The target was a bacterial EndoU nuclease domain-containing protein from Micromonosporaceae.

Target sequence: MRPGRPKGSGYHYRPGGEDFPDRRILPGSKVTYPNGVYKAEPEFFDPTLNPPAGAWKPKAGNGGVSTFFPDDWTPAQVDNAVSGAFKNSTQVSGNKWIGTYHGVTIEGFYNQSGGFTHGWPVP

Starting minibinder sequence: QYDFQDAIIKIIIRNGKKYFKIDFEGYEFLFDIENKKFASYSGSKDDRNIVLDILYAKFGVKQ

Backbone model:
């Protein structure tokens, strides 16, 4: 599995600054850090709310906030960053790993095999 | 209720059986705790696999 939408799961990457269908960030919520990582407040479209129109609902978890890899990274750069960070990672509390790749701190959960499936940037 | 970065997880009881009910990135997952299997999910298989990682990391769930 590679990180990215929907492969990145948790909505942590918006290639070229564009949202995928059924996902968006709230206008004005984006806070960008010097390394290009940013925080924002995602919403997800639920077609079953307010039928037939559907409605957007806030991200559940982490106070409704996600962190995002820099928009100008390619999908391959995101994949390499997560893999690279895991390769030099250490274990932290909560059965998580934490590592770095080219000035970006990245963490994720260990899978059952002692590896990883995905990761997210830490500003 | 449990808050794990990208997911909210609740334990619910239906017909006397315990499930994890997971809201992950707008998708709903229902995990049968006793049988260690997803009973239903609305996200992709990739999303399901990440949910498994969360369940493993936080509750020790293995398949």
């Amino acid at each position: 599995m590679r990180p990215g939408r929907p492969k990145g799961s948790g909505y942590h990457y918006r290639p070229g600054g564009e949202d995928f269908p059924d996902r968006r960030i709230l206008p004005g919520s984006k806070v960008t850090y010097p390394n290009g990582v940013y925080k924002a407040e995602p919403e997800f479209f639920d077609p079953t709310l307010n039928p037939p129109a559907g409605a957007w609902k806030p991200k559940a978890g982490n106070g409704g906030v996600s962190t995002f890899f820099p928009d100008d990274w390619t999908p391959a750069q995101v994949d390499n960053a997560v893999s690279g960070a895991f390769k030099n990672s250490t274990q932290v509390s909560g059965n998580k790993w934490i590592g770095t790749y080219h000035g970006v701190t990245i963490e994720g959960f260990y899978n059952q095999s002692g590896g990883f499936t995905h990761g997210w940037p830490v500003p | 209720q449990y808050d794990f970065q990208d997911a909210i997880i609740k334990i619910i009881i239906r017909n006397g059986k315990k499930y994890f009910k997971i809201d992950f990135e707008g998708y709903e997952f229902l995990f049968d705790i006793e049988n260690k299997k997803f009973a239903s999910y609305s996200g992709s298989k990739d999303d399901r696999n990440i949910v498994l990682d969360i369940l493993y990391a936080k509750f020790g769930v293995k398949q």

All structures and outcomes below were computed by a structural model and remain unverified by experiment.

## Mutant 1

Glu25→Tyr replaced a binder loop residue that lay against target Gly10 and Phe44. The substitution was a large predicted setback for binding, and the starting design remained the current lead. No reliable binding mode emerged, so the site may favor an acidic side chain over a bulky ring.

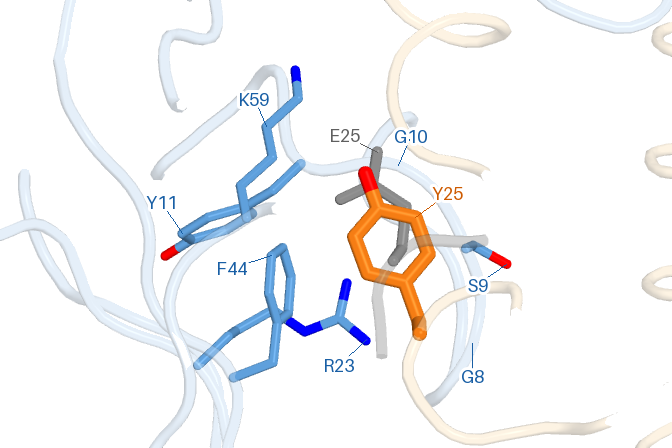
Glu25→Tyr near target Gly10, Arg23 and Phe44, with the old side chain gray, the new one orange and target residues blue. In every panel, a dashed line is a polar contact in that particular model; the discussion ignores those that don't recur across predictions.

## Mutant 2

Asp47→Glu and Ala57→Gln altered the binder's helix, where Asp47 had no persistent target contact and Ala57 rested on target Asn95 and Phe109. Together they reduced predicted binding and were dropped. Glu47 formed a salt bridge with target Arg5 and Gln57 kept alanine's partners, but binder Lys58 left target Gly94 and Phe109. Crowding by glutamine was one possibility, though neither substitution was tested alone.

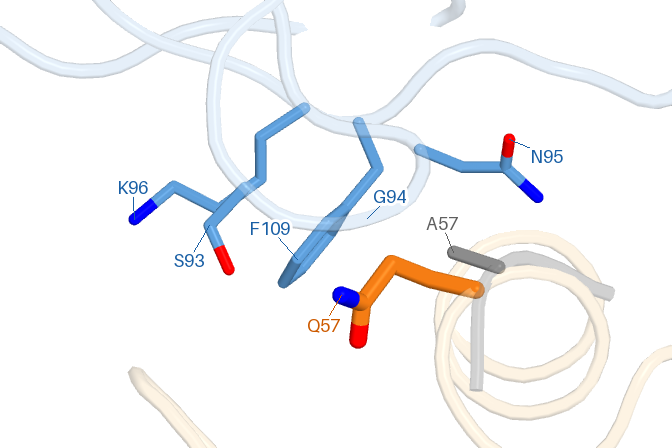
Ala57→Gln beside target Gly94, Asn95 and Phe109.

## Mutant 3

Phe24→Leu changed a residue in the binder's third strand that touched target Gly10. The predicted outcome was essentially no change in affinity, and the current lead stood. Leu24 made no lasting target contact, suggesting that the ring's contact was dispensable with another hydrophobic residue in its place.

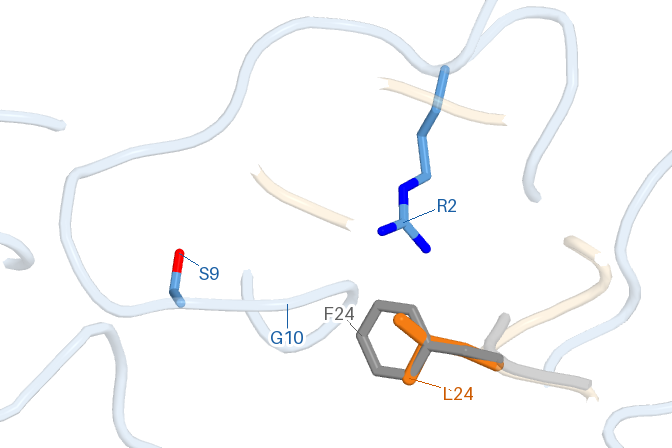
Phe24→Leu near target Ser9 and Gly10.

## Mutant 4

Ile54→Leu changed a helix residue resting on target Phe109, and Val61→Leu a loop residue grazing target Gln112. The pair left predicted binding about the same and was not adopted. Both leucines kept their predecessors' contacts, as might be expected of conservative aliphatic exchanges.

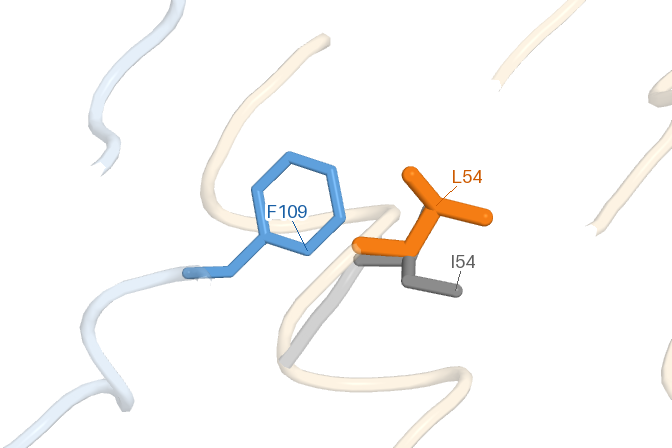
Ile54→Leu beside target Phe109.

## Mutant 5

Asp46→Glu lengthened an acidic helix residue that touched target Met1. The mutant brought neither gain nor loss in modelled binding and was set aside. Glu46 found no stable partner, so the contact with the target's N-terminus probably contributed little.

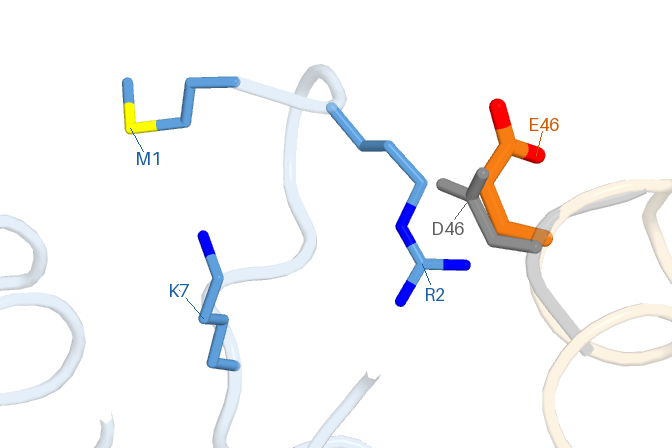
Asp46→Glu near target Met1, Arg2 and Lys7.

## Mutant 6

Gly26→Trp added a side chain to a binder loop position whose backbone hydrogen-bonded to target Lys57. With it in place, the binder was predicted to outbind the current lead by a wide margin, and it took over that role. Trp26 kept the backbone bond, lay across target Phe44, Phe45, Asp46 and Pro47, and hydrogen-bonded to the Phe45 backbone. The indole likely succeeded by covering surface that glycine could not reach while also supplying a hydrogen-bond donor.

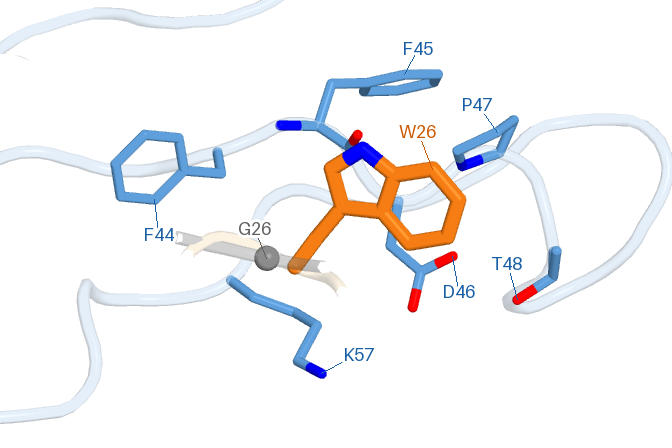
Gly26→Trp against target Phe44, Phe45, Asp46, Pro47 and Lys57.

## Mutant 7

Asn49→Leu replaced a helix residue that only brushed target Thr117. This was a predicted setback for binding, so the Trp26 design remained the current lead. Leu49 stayed equally peripheral, while binder Ile50 lost contact with target Thr117. The added hydrophobic group apparently found nothing to cover.

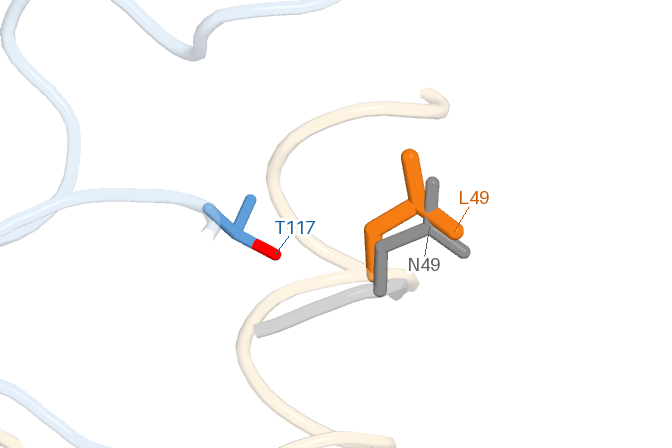
Asn49→Leu near target Thr117.

## Mutant 8

Ile8→Thr changed a second-strand residue lying on target Ala60 and Gly61, and Ala57→Gly removed the methyl group that met target Asn95 and Phe109. The combination sharply reduced predicted binding and was discarded. Thr8 reached only Ala60, and Gly57 lost Phe109. Both substitutions removed nonpolar surface, and glycine can destabilize a helix, but their effects could not be separated.

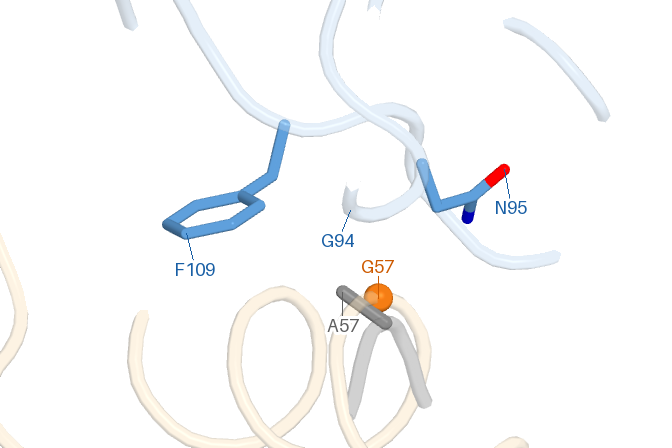
Ala57→Gly near target Gly94, Asn95 and Phe109.

## Mutant 9

Ile54→Phe placed a ring at the helix position facing target Phe109. The predicted outcome was a loss of affinity, and the current lead was retained. Phe54 reached target His118 as well, but backbone hydrogen bonds from binder Phe4 to target Asn62 and binder Trp26 to target Lys57 disappeared. Since leucine had been tolerated, the larger ring may have shifted the binder's fit.

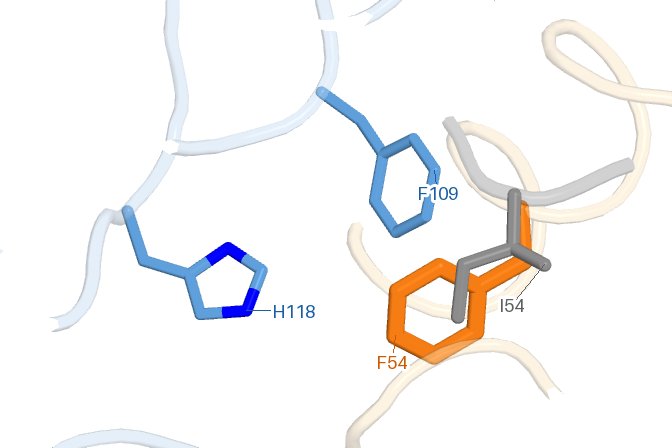
Ile54→Phe beside target Phe109 and His118.

## Mutant 10

Gln5→Trp was combined with Ala57→Tyr. The binder's loop residue Gln5 had touched target His12, Asn62 and Trp120 and hydrogen-bonded through its backbone to target Lys59, while Ala57 met target Asn95 and Phe109. The pair greatly weakened predicted binding and was not kept. The complex could not be modelled reliably, and either aromatic group might have been too large for its site.

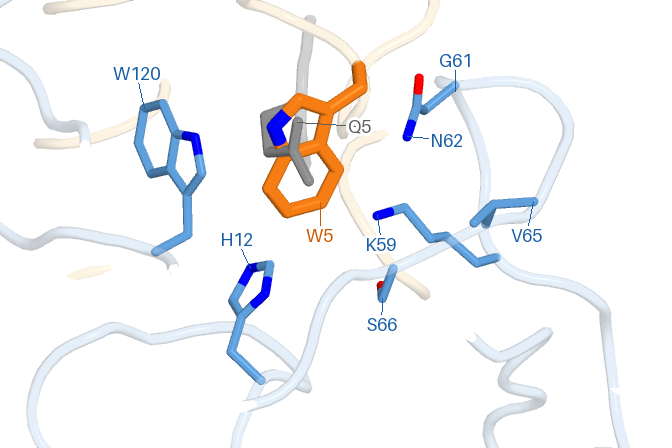
Gln5→Trp among target His12, Lys59, Asn62 and Trp120.

## Mutant 11

Glu25→Asp shortened a side chain that, in the current lead, formed a salt bridge with target Arg23, hydrogen-bonded to the Gly10 backbone and touched Phe44. Gln63→Tyr replaced the binder's last residue, whose backbone bonded to target Gln112. The mutant was predicted to bind far worse and was dropped. Asp25 paired with target Arg5 instead, Tyr63 merely grazed Gln112, and binder Trp26 lost target Phe45 and Asp46. Glutamate's reach may matter as well as its charge, although Gln63→Tyr could share responsibility.

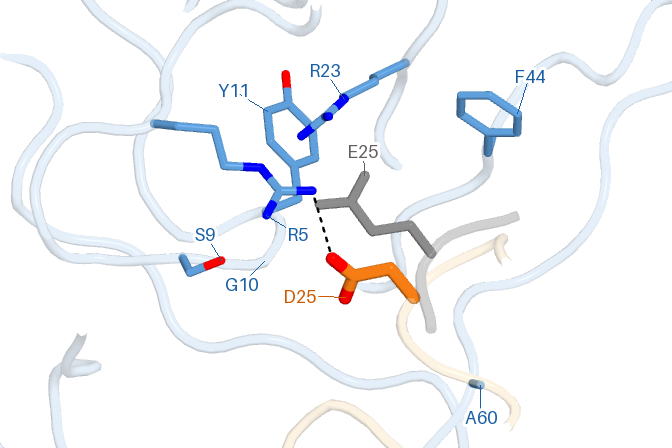
Glu25→Asp near target Arg5, Gly10, Arg23 and Phe44.

## Mutant 12

Asp3→Glu and Asp23→Ser altered two binder strands. Asp3 had touched target Gly61 and hydrogen-bonded to the Asn62 backbone, whereas Asp23 scarcely reached target Ala60. The mutant was predicted to underperform the current lead, which stayed. Glu3 added a bond to the target's Gly63 backbone and Ser23 remained marginal, but binder Gln5 lost target His12 and binder Ile8 lost target Gly61. Those losses may have outweighed the extra bond.

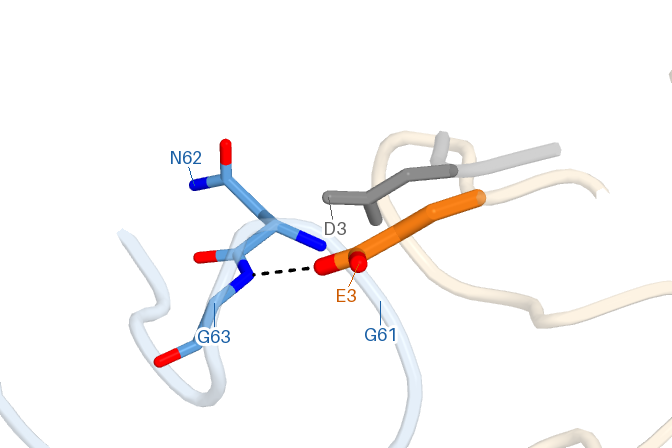
Asp3→Glu beside target Gly61, Asn62 and Gly63.

## Mutant 13

Gln5→Val, made alone, replaced the loop residue set among target His12, Lys59, Asn62 and Trp120. It was a major predicted setback for binding and was rejected. No dependable complex was obtained. As with tryptophan earlier, a nonpolar replacement may have lacked the slender shape and polar amide that suited this site.

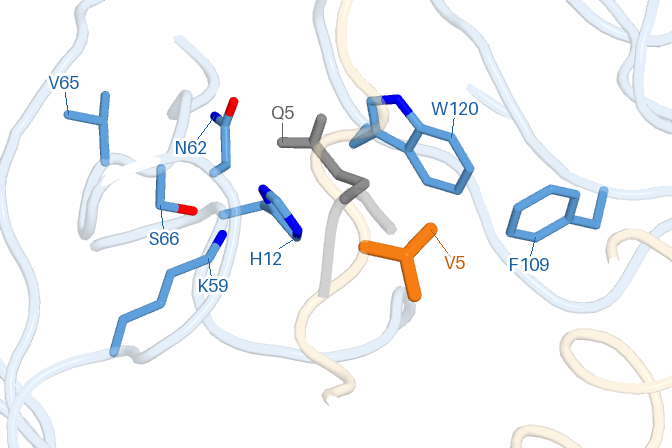
Gln5→Val among target His12, Lys59, Asn62 and Trp120.

## Mutant 14

Phe24→Gln put a polar side chain at the strand position that now rested on target Ser9. It strongly reduced predicted binding and was not carried forward. Gln24 only skimmed target Arg5 and Ser9, and the neighboring binder Trp26 lost its backbone bond to target Lys57. Given the earlier tolerance of leucine, a hydrophobic residue here may help hold the adjacent loop in place.

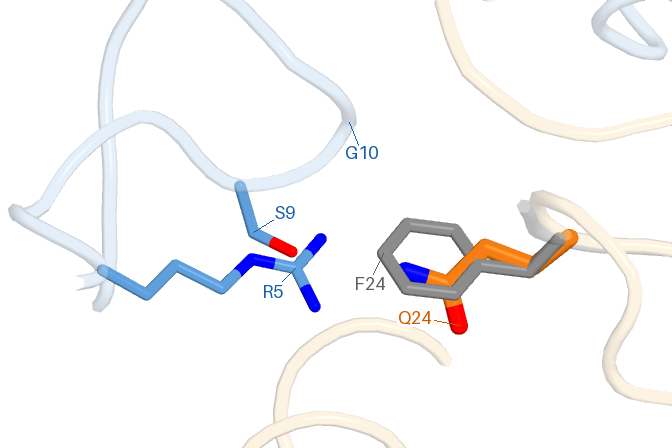
Phe24→Gln near target Arg5, Ser9 and Gly10.

## Mutant 15

Phe24→Asn was paired with Tyr56→Gln, replacing the ring on target Ser9 and a helix ring on target Asn111 and Gln112. The predicted outcome was a large loss of affinity, leaving the current lead in place. No trustworthy binding mode was found. A polar residue at binder position 24 might have been enough to cause this, so the effect of Gln56 remained unknown.

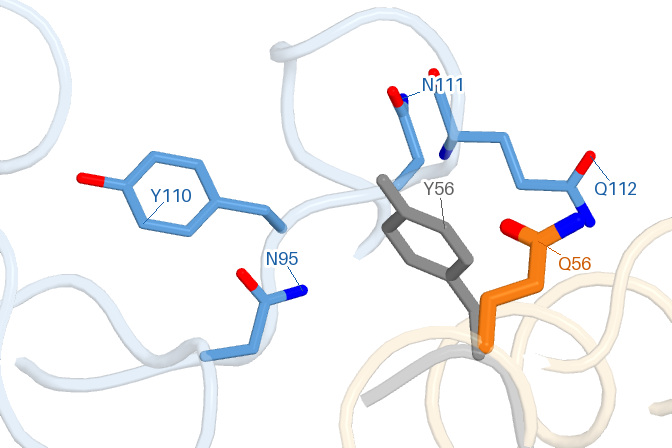
Tyr56→Gln near target Tyr110, Asn111 and Gln112, with the mutant superimposed on the earlier design's pose.

## Mutant 16

Ser44→Ile changed a binder loop residue with no regular target contact, and Tyr56→Trp enlarged the ring on target Asn111 and Gln112. Together they greatly weakened predicted binding and were discarded. Ile44 brushed target Met1 and Arg2, and Trp56 added target Tyr110, but binder Trp26 lost its hydrogen bond to target Phe45. The contacts did not reveal which substitution was responsible.

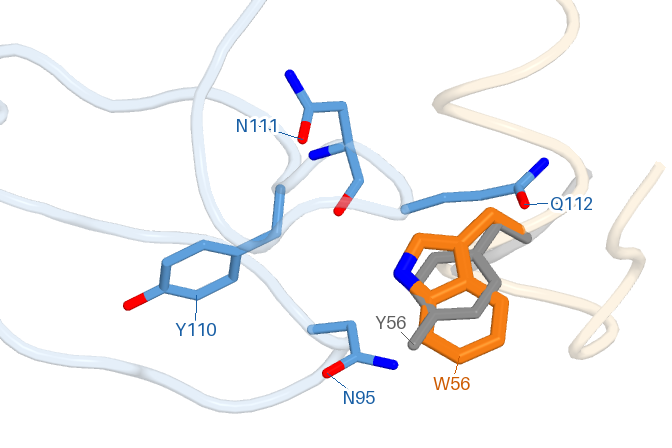
Tyr56→Trp beside target Tyr110, Asn111 and Gln112.

## Mutant 17

Asp23→Asn neutralized a strand residue at the fringe of target Ala60, and Asp46→Glu lengthened a helix residue that now touched target Pro6. The mutant was predicted to bind better and became the current lead. Asn23 remained peripheral, while Glu46 lay against target Ser9. Asp46→Glu had been neutral alone, but before Trp26 was present, so neither substitution could be credited, and these small contact changes did not clearly explain the gain.

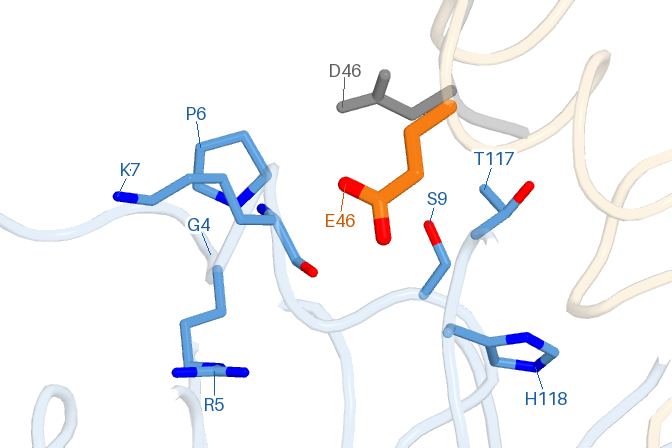
Asp46→Glu near target Arg5, Pro6, Lys7 and Ser9.

## Mutant 18

Trp26→Gly removed the indole that spanned target Phe44 through Thr48 and hydrogen-bonded to the Phe45 backbone. The reversion was predicted to fall far short of the current lead, so tryptophan was retained. Gly26 only grazed target Phe44 and Lys57, and binder Phe4 and Gln5 lost their hydrogen bonds to target Asn62. This supported a role for Trp26 as an anchor for the wider interface.

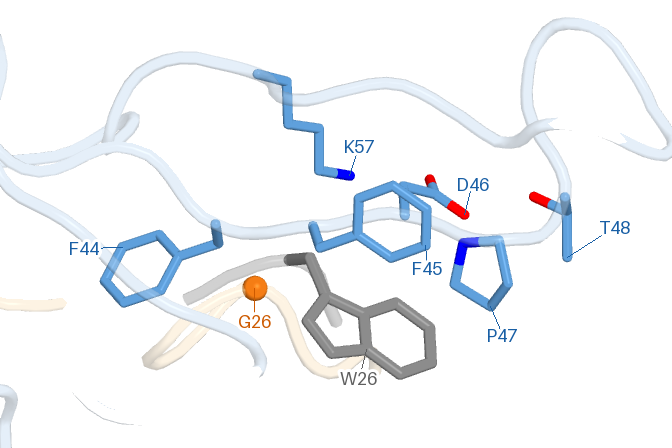
Trp26→Gly near target Phe44, Phe45, Pro47, Thr48 and Lys57.

## Mutant 19

Phe4→Asn changed a first-strand residue that shared a backbone hydrogen bond with target Asn62, and Asp47→Glu lengthened a helix residue bonded to target Ser9. The pair was a severe predicted setback for binding and was not adopted. Asn4 touched target Phe109 but lost the backbone bond, Glu47 had no consistent partner, and binder Gln5 lost target His12 and its bond to Asn62. Either substitution could have disturbed the fit.

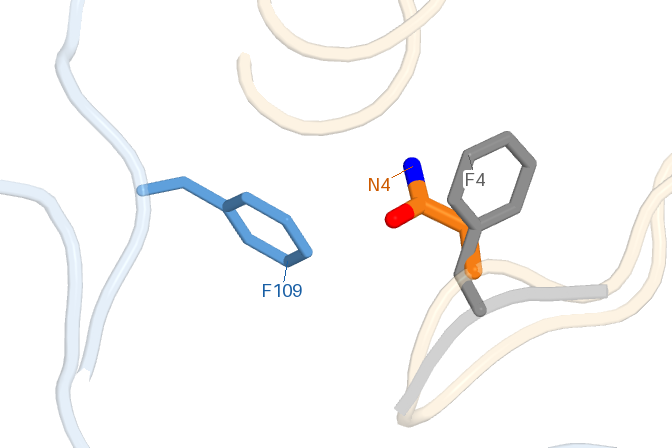
Phe4→Asn near target Phe109.

## Final design

The best design was mutant 17, carrying Asp23→Asn, Gly26→Trp and Asp46→Glu. Its interface was modelled with confidence, and it was predicted to bind far better than the starting design.

Final sequence: QYDFQDAIIKIIIRNGKKYFKINFEWYEFLFDIENKKFASYSGSKEDRNIVLDILYAKFGVKQ

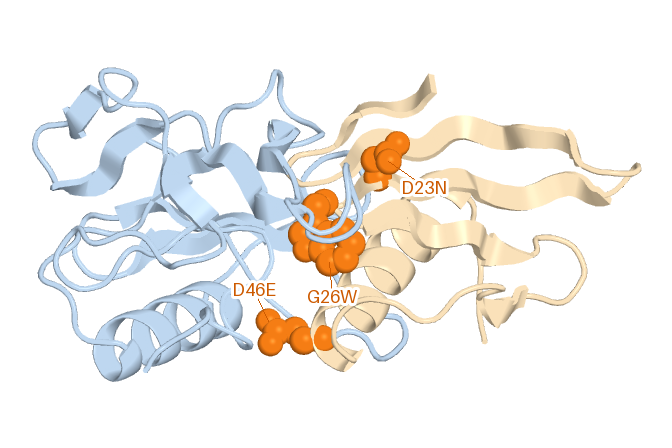
The final complex, with the target pale blue, the binder pale orange and side chains that differ from the start as orange spheres.

The predictions favored, above all, tryptophan at binder position 26, covering target Phe44 through Thr48 and bonding to the Phe45 backbone. Beside it, they favored Glu25 reaching target Arg23 and Gly10, and a hydrophobic residue at position 24. A polar Gln5 suited the site formed by target His12, Asn62 and Trp120. Nearby, binder Asp3 and Phe4 bonded to target Asn62, binder Ile8 covered target Ala60 and Gly61, and binder Asp6, never varied, paired with target Lys59.

On the helix, the predictions favored an aliphatic residue at position 54 against target Phe109. They also supported keeping Asp47, Tyr56 and the small Ala57, although these were changed only in pairs, and taking Asn23 and Glu46 together. They disfavored glycine at 26, tyrosine at 25, a polar residue at 24, valine at 5, leucine at 49 and phenylalanine at 54. Extra contacts generally did not improve predicted binding when they came at the expense of those around binder Gln5 and Trp26.